# Side-chain changes in a minibinder against a Prosthecobacter MOSC domain protein

A tryptophan in a short helix near the C-terminus marks one end of the binding site on the target, a MOSC domain-containing protein from Prosthecobacter. All structures and effects on binding described here come from computation, not experiment.

Target sequence: MPVLEAIYIAPARGQPMQRVERVVAMAGQGLVGDRYAAGLGYYSGRYDCEVTLIEAEVLESVAGEDHLPVLEGQHRRNLVTRGLDLRSLQGQRLKIGEVLLEYHRPRPPCDYLQRITQPGMTKALGRGAGIGMRVICGGLLREGMVINVEETASFTRWLP

Starting binder, 91 residues: NKEELIKMYEEAEKELEEDKKYKEKAVELFKKSAKEFNELANKDPSDEEKDELFDAAAGILASYFSYKVLKKRIEELEEKLKEIKEEIKKQ

A model of the two together, with the target as the first chain:
């Protein structure tokens, strides 16, 4: 049963990610207090209004097999999931309590991530570096919540 | 082709109905959160009740923005459904 294992936010780019037990998600904005949260506007640029996800299984592999420090937010993703194949979610929505998230795009690791962590981070994460999602319905996110993949496909899978 | 258009129509229709339900839930959350906010704001709250006050305020804002986002998505879906239906008629 997929669960939301951990939540991380950072108030600005370049500041350390902080683990929190709970956070409010706001539609069209992201997570309250996070660097990707837009203000009260409806701008939805590439990084604004996005919530990022990564698999706990990937983090454990990188920590154990590649000996890289990723278990305490160094991955710089917001939501750590367990028991969910994030790469299979293209065109799907997730429901977590009252929160509804819609798949937006893959999030490959970038040179910035490597510069603020360690050499080898981008190779170790590879295509397992996570995804970005948009908040469609807001509400409270709390560690331990069950993640449900919605049966209804997002209409975005029919857009060019 | 016509089969693809019909499939698109049916899936968009299903999403439209779910989004309408989510919009109704957003209105209900707004009302609940506003009531809780009023109850807590009209007294001298304890530290624990201050946390509840801020949670209620967050619920008001979250549900308001959910309503706005869903209203726009519903309008877009309704317009898209009309376009798909007209395209099916051309087949």
């Amino acid at each position: 049963m997929p669960v939301l294992e951990a939540i991380y936010i950072a108030p600005a780019r370049g500041q350390p990610m902080q683990r929190v037990e709970r956070v409010v998600a706001m539609a069209g904005q992201g997570l309250v207090g996070d660097r990707y949260a837009a203000g009260l506007g409806y701008y939805s640029g590439r990084y604004d209004c996005e919530v990022t996800l990564i698999e706990a299984e990937v983090l454990e592999s990188v920590a154990g097999e590649d000996h890289l420090p990723v278990l305490e937010g160094q991955h710089r993703r917001n939501l750590v999931t367990r028991g969910l194949d994030l790469r299979s979610l293209q065109g799907q929505r997730l429901k977590i309590g009252e929160v509804l998230l819609e798949y937006h795009r893959p999030r490959p690791p970038c040179d910035y991530l490597q510069r603020i962590t360690q050499p080898g981070m981008t190779k170790a994460l590879g295509r397992g570096a996570g995804i970005g999602m948009r908040v469609i319905c807001g509400g409270l996110l709390r560690e331990g919540m069950v993640i449900n993949v919605e049966e209804t496909a997002s209409f975005t899978r029919w857009l060019p | 082709n016509k089969e693809e258009l019909i499939k698109m129509y049916e899936e968009a229709e299903k999403e439209l109905e779910e989004d309408k339900k989510y919009k109704e839930k957003a209105v209900e959350l707004f009302k609940k959160s506003a009531k809780e906010f009023n109850e807590l704001a009209n007294k001298d709250p304890s530290d624990e009740e201050k946390d509840e006050l801020f949670d209620a305020a967050a619920g008001i804002l979250a549900s308001y923005f959910s309503y706005k986002v869903l209203k726009k998505r519903i309008e877009e879906l309704e317009e898209k459904l009309k376009e798909i239906k007209e395209e099916i008629k051309k087949q």

Binder helix 1 runs from target W158 past target R93 to target C137. Helix 2 crosses target V24, M26 and G138 and reaches target F155. The starting binder is the first lead, and each design modifies the current lead.

Design 1. Set against the starting binder, L29F/A58L/G59L/S66N shows superior predicted binding. Binder F29 in helix 1 gains a contact with target G139. In helix 2, L58 extends from target V24 to M26, and L59 covers target V24, G139 and L140, which glycine did not reach. Binder N66 keeps serine's hydrogen bond to the target G138 backbone and adds target C137. Fuller coverage of this largely nonpolar patch probably helps, and all four changes are carried forward.

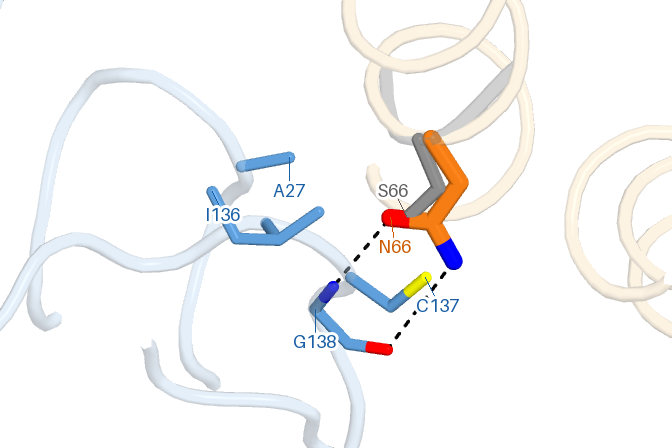
S66N near target I136, C137 and G138, with the old side chain gray, the new one orange and target residues blue. These views use one predicted model apiece and draw its polar contacts as dashes; the text goes by what most predictions agree on, which may be fewer bonds.

Design 2. The affinity of K14Y/L59V is estimated to be lower than that of the current lead. Binder position 14 trades packing on target T152 for a hydrogen bond to the target E151 backbone. Binder V59 only grazes target V24 and L140, suggesting that valine is too short.

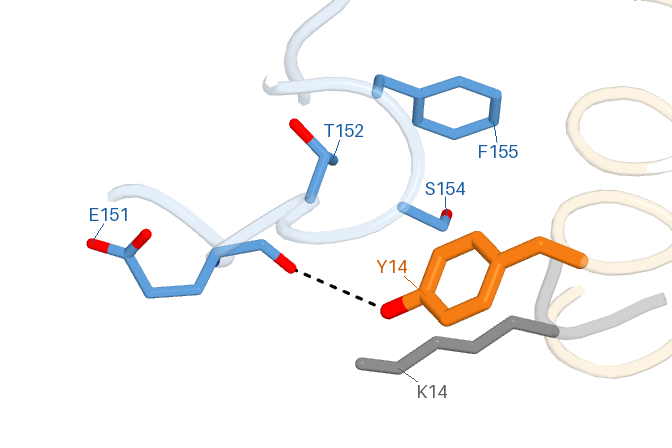
K14Y near target E151, T152, S154 and F155.

Design 3. Versus the current lead, F29A/L70I is predicted to bind far worse. Binder A29 loses target G139, and I70 loses target C137. The binder shifts, breaking its E15 salt bridge to target R93. The two nonpolar contacts may together hold the helices in place.

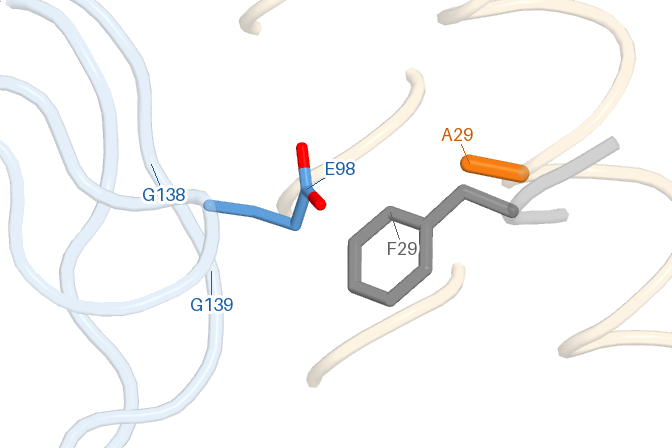
F29A near target E98, G138 and G139.

Design 4. M8I/Y22R/L58A/R73K yields a much looser binder than the current lead in the model. Binder R22 gives up tyrosine's packing on target K95 and L100 and its hydrogen bond to target E150, and brings positive charge near target R93. Binder K73 loses the salt bridge to target E102, and A58 loses target M26. These losses apparently outweigh binder I8 adding target F155.

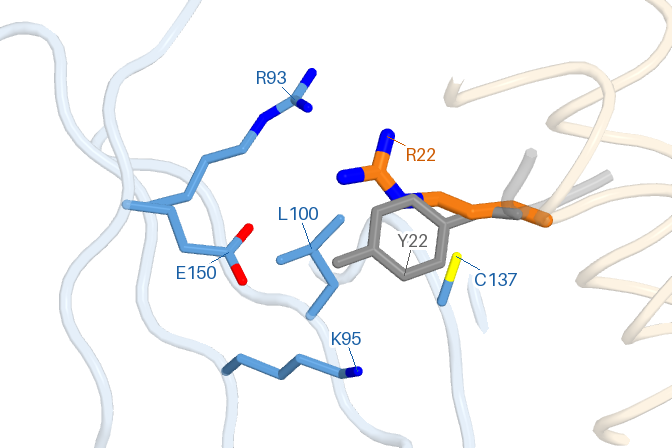
Y22R near target R93, K95, L100, C137 and E150.

Design 5. Set against the current lead, F29L/D51Q is indistinguishable in predicted binding and is not retained. Binder L29 leaves target G139 and only brushes G138, while Q51 in helix 2 settles against target R22. Either the effects offset each other or both are small.

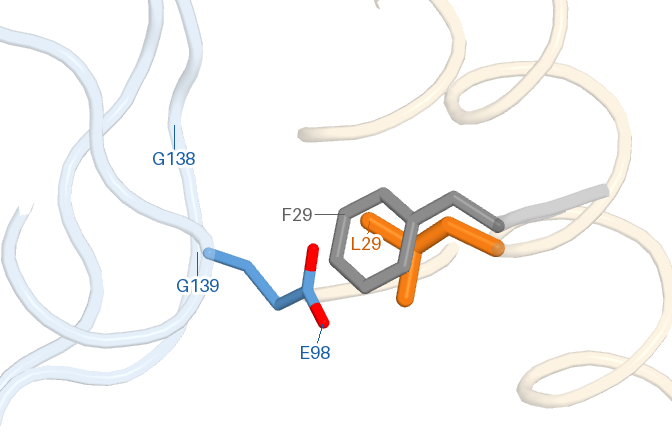
F29L near target E98, G138 and G139.

Design 6. The estimated affinity of M8L/L58A/N66Q/K80Y falls below the current lead's. Binder Q66, one methylene longer than asparagine, loses the hydrogen bond to the target G138 backbone. Binder A58 loses target M26, and L8 moves from target W158 to L159. Binder Y80 spreads over target F155, T156 and L159, apparently without compensating.

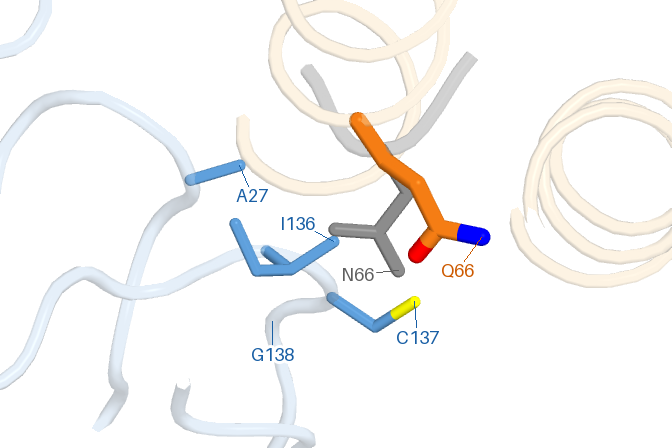
N66Q near target A27, I136, C137 and G138.

Design 7. Versus the current lead, E11T/F29S/D51E/N66L is predicted to bind far worse. The model cannot place it reliably, so its contacts are unknown. Plausibly, serine is too small to replace binder F29 on target G139, and a leucine side chain cannot supply N66's hydrogen bond.

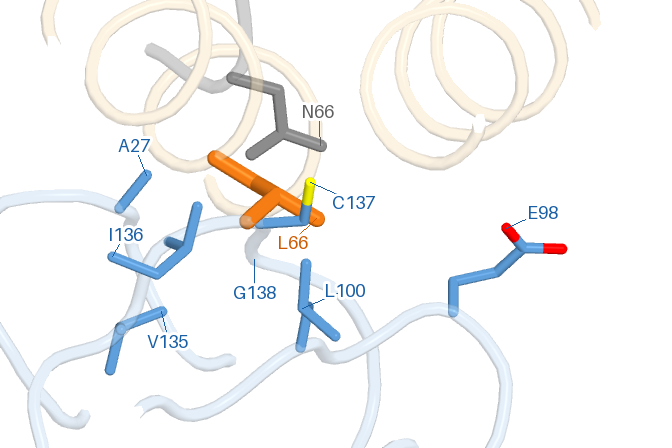
N66L, laid onto the earlier design's pose, near target A27, L100, C137 and G138.

Design 8. E11R/K80E gives a looser modelled binder than the current lead. Binder R11 forms a salt bridge with target E151, where glutamate only skimmed target A153. However, binder E80 loses lysine's packing on target F155, and binder F29 and L58 lose target G139 and M26. The new charge pair seems not to repay the lost packing.

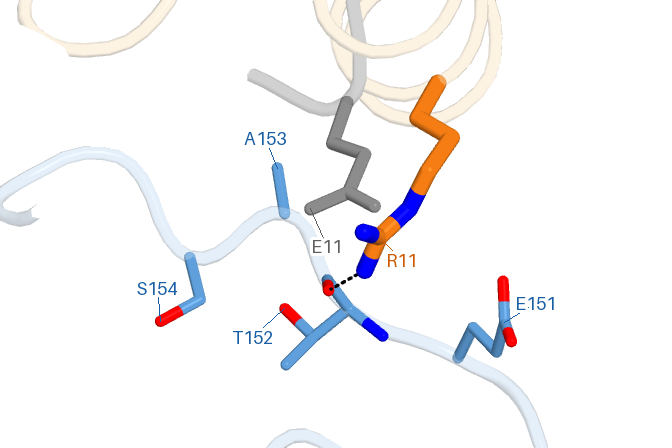
E11R near target E151, T152, A153 and S154.

Design 9. Set against the current lead, M8L/E18D/D19N/L61D shows far inferior predicted binding. The pose moves, binder L8 leaves target W158, and neutral N19 forfeits the salt bridge to target R93. Binder D61 places a carboxylate on nonpolar target M26, which is probably costly. Binder D18 escapes the like charge of target E150, but that does not rescue the design.

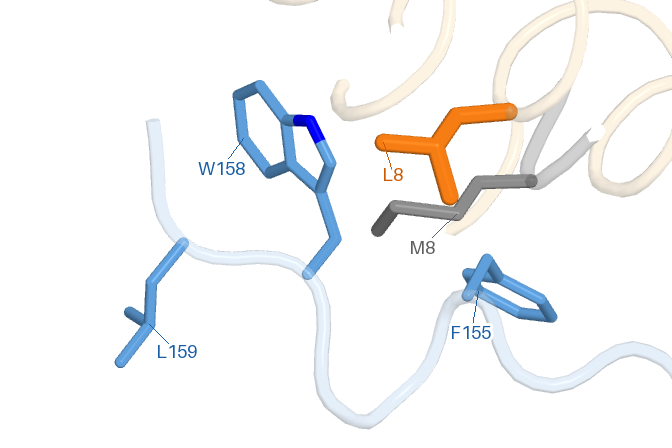
M8L near target F155, W158 and L159.

Design 10. The affinity of A62L/K80R is estimated to be far below the current lead's. Binder L62 adds target G138 and G139 to alanine's contact with M26, but binder F29 loses G139, and R80 scarcely reaches target F155. Leucine may crowd a close-fitting spot, although its effect is not isolated.

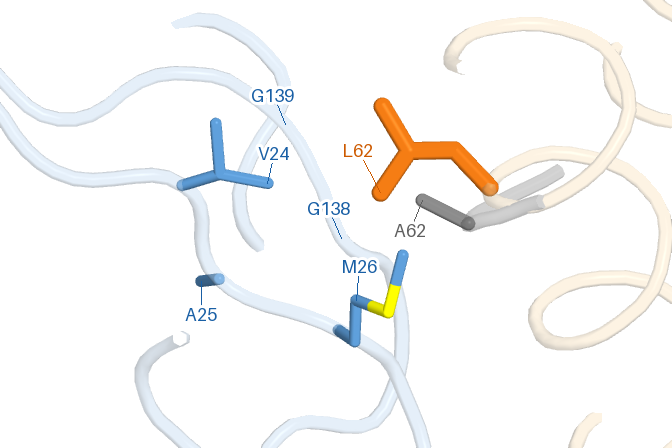
A62L near target V24, M26, G138 and G139.

Design 11. Versus the current lead, L59A/K80Y is predicted to bind far worse. Binder A59 loses target V24, G139 and L140, while Y80 contacts target F155 as lysine did. Together with design 2, this suggests that position 59 needs leucine's reach.

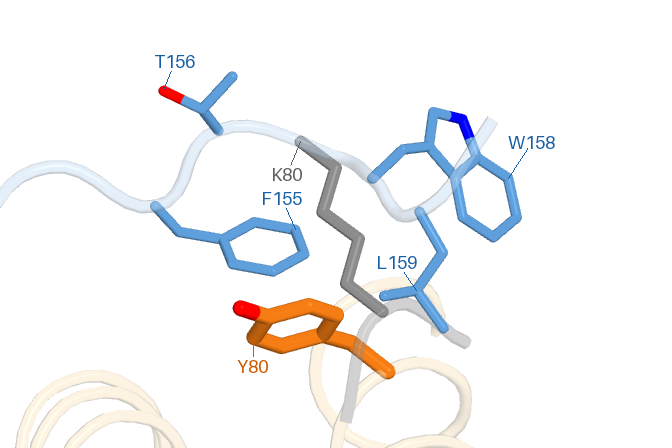
K80Y near target F155, T156, W158 and L159.

Design 12. A12K/E15K produces a much looser binder than the current lead in the model. Binder E15 had paired with target R93 and hydrogen-bonded to the target F155 backbone, while A12 lay lightly against F155. Neither lysine holds a contact, and the binder shifts. Charge reversal beside target R93 is a likely cause.

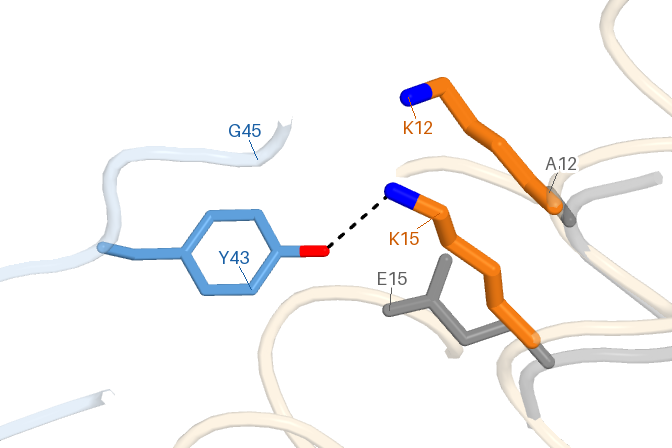
E15K and A12K near target Y43 and G45, with the old binder laid onto the new pose.

Design 13. Set against the current lead, F29T/E76Q shows inferior predicted binding. Binder T29 loses target G139, and Q76 gains only a glancing contact with target F155. Alanine, serine and threonine at position 29 all accompany losses, whereas leucine does not, suggesting a need for nonpolar bulk.

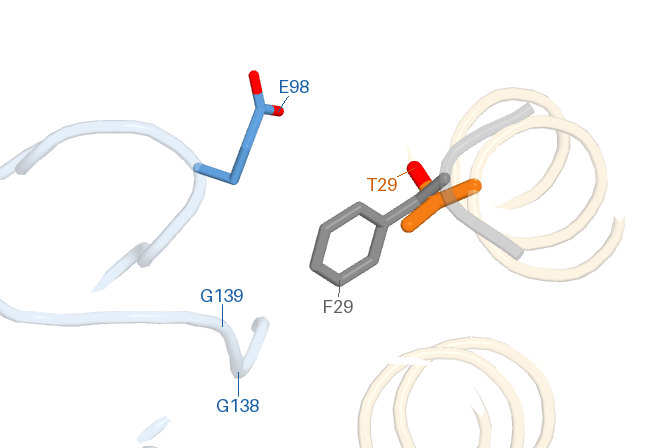
F29T near target E98, G138 and G139.

Design 14. The estimated affinity of E11W/D55P/K72F/E76M is lower than the current lead's. Binder W11 packs on target A153 and W158, and M76 reaches target L159, but F72 finds no partner. Binder P55 loses the salt bridge to target R22, which binder E52 takes over. The contacts do not clearly explain the decline, though proline may disturb helix 2.

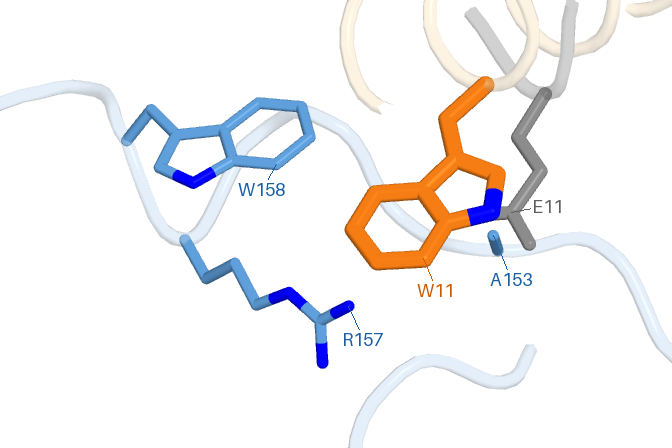
E11W near target A153, R157 and W158.

Design 15. Versus the current lead, S33N/V69K is predicted to bind better, and both changes are carried forward. Binder position 33 makes no lasting target contact before or after. Binder K69 keeps target A27 and exchanges target Y43 for I136, perhaps using the nonpolar stem of lysine. Binder E11 also regains a hydrogen bond to target W158 that was lost in design 1.

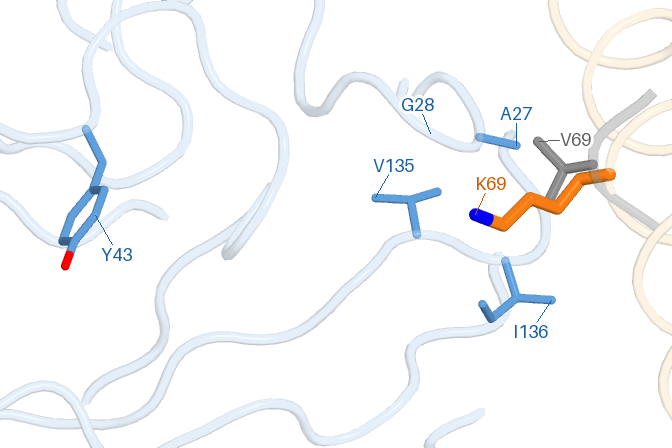
V69K near target A27, Y43, V135 and I136.

Design 16. E28I/K80F gives a tighter modelled binder than the current lead, and both changes are kept. Binder position 28 stays off the interface. Binder F80 packs on target F155, W158 and L159, where the lead's lysine had no stable contact, and probably suits this aromatic cluster. The similar tyrosine appeared only alongside changes that removed other contacts, so the two rings cannot be ranked.

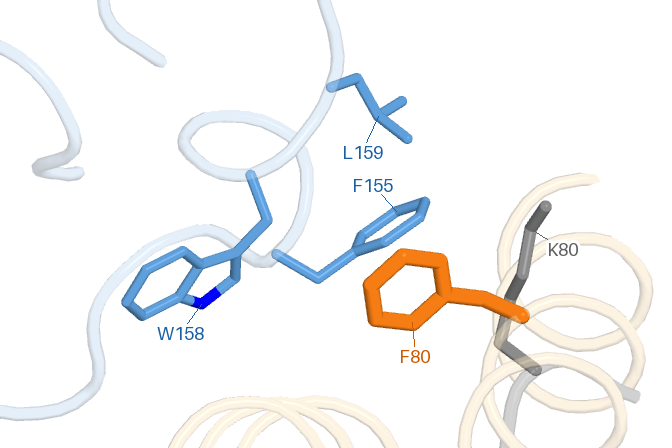
K80F near target F155, W158 and L159.

Design 16 is the best overall and is predicted to bind far better than the starting binder, with a confidently modelled interface. It combines the changes from designs 1, 15 and 16.

Final sequence: NKEELIKMYEEAEKELEEDKKYKEKAVIFFKKNAKEFNELANKDPSDEEKDELFDAALLILASYFNYKKLKKRIEELEEFLKEIKEEIKKQ

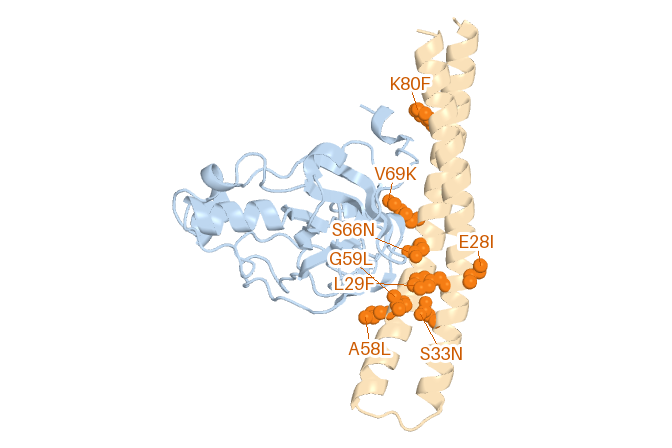
The final complex, with the target pale blue, the binder pale orange and side chains that differ from the start as orange spheres.

Because every design combines changes, preferences at single positions remain inferences. The predictions favor nonpolar cover on two target patches. Around target V24, M26 and C137–L140, the binder uses leucines at 58, 59, 61 and 70, a bulky nonpolar residue at 29 and a small alanine at 62. On target F155, W158 and L159, it uses M8, L77 and an aromatic ring at 80.

Between these patches, the models favor acidic binder residues at 15 and 19 for target R93, tyrosine at 22 for target K95, L100 and E150, and arginine at 73 for target E102. Binder N66 suits the target G138 backbone, and K69 lies along target A27 and I136. At the edges, binder E11 and D55 pair with target R157 and R22.

The predictions argue against shortening binder residues 58 and 59, small residues at 29, added bulk at 62, charge at 61, proline in helix 2 and further positive charge near target R93.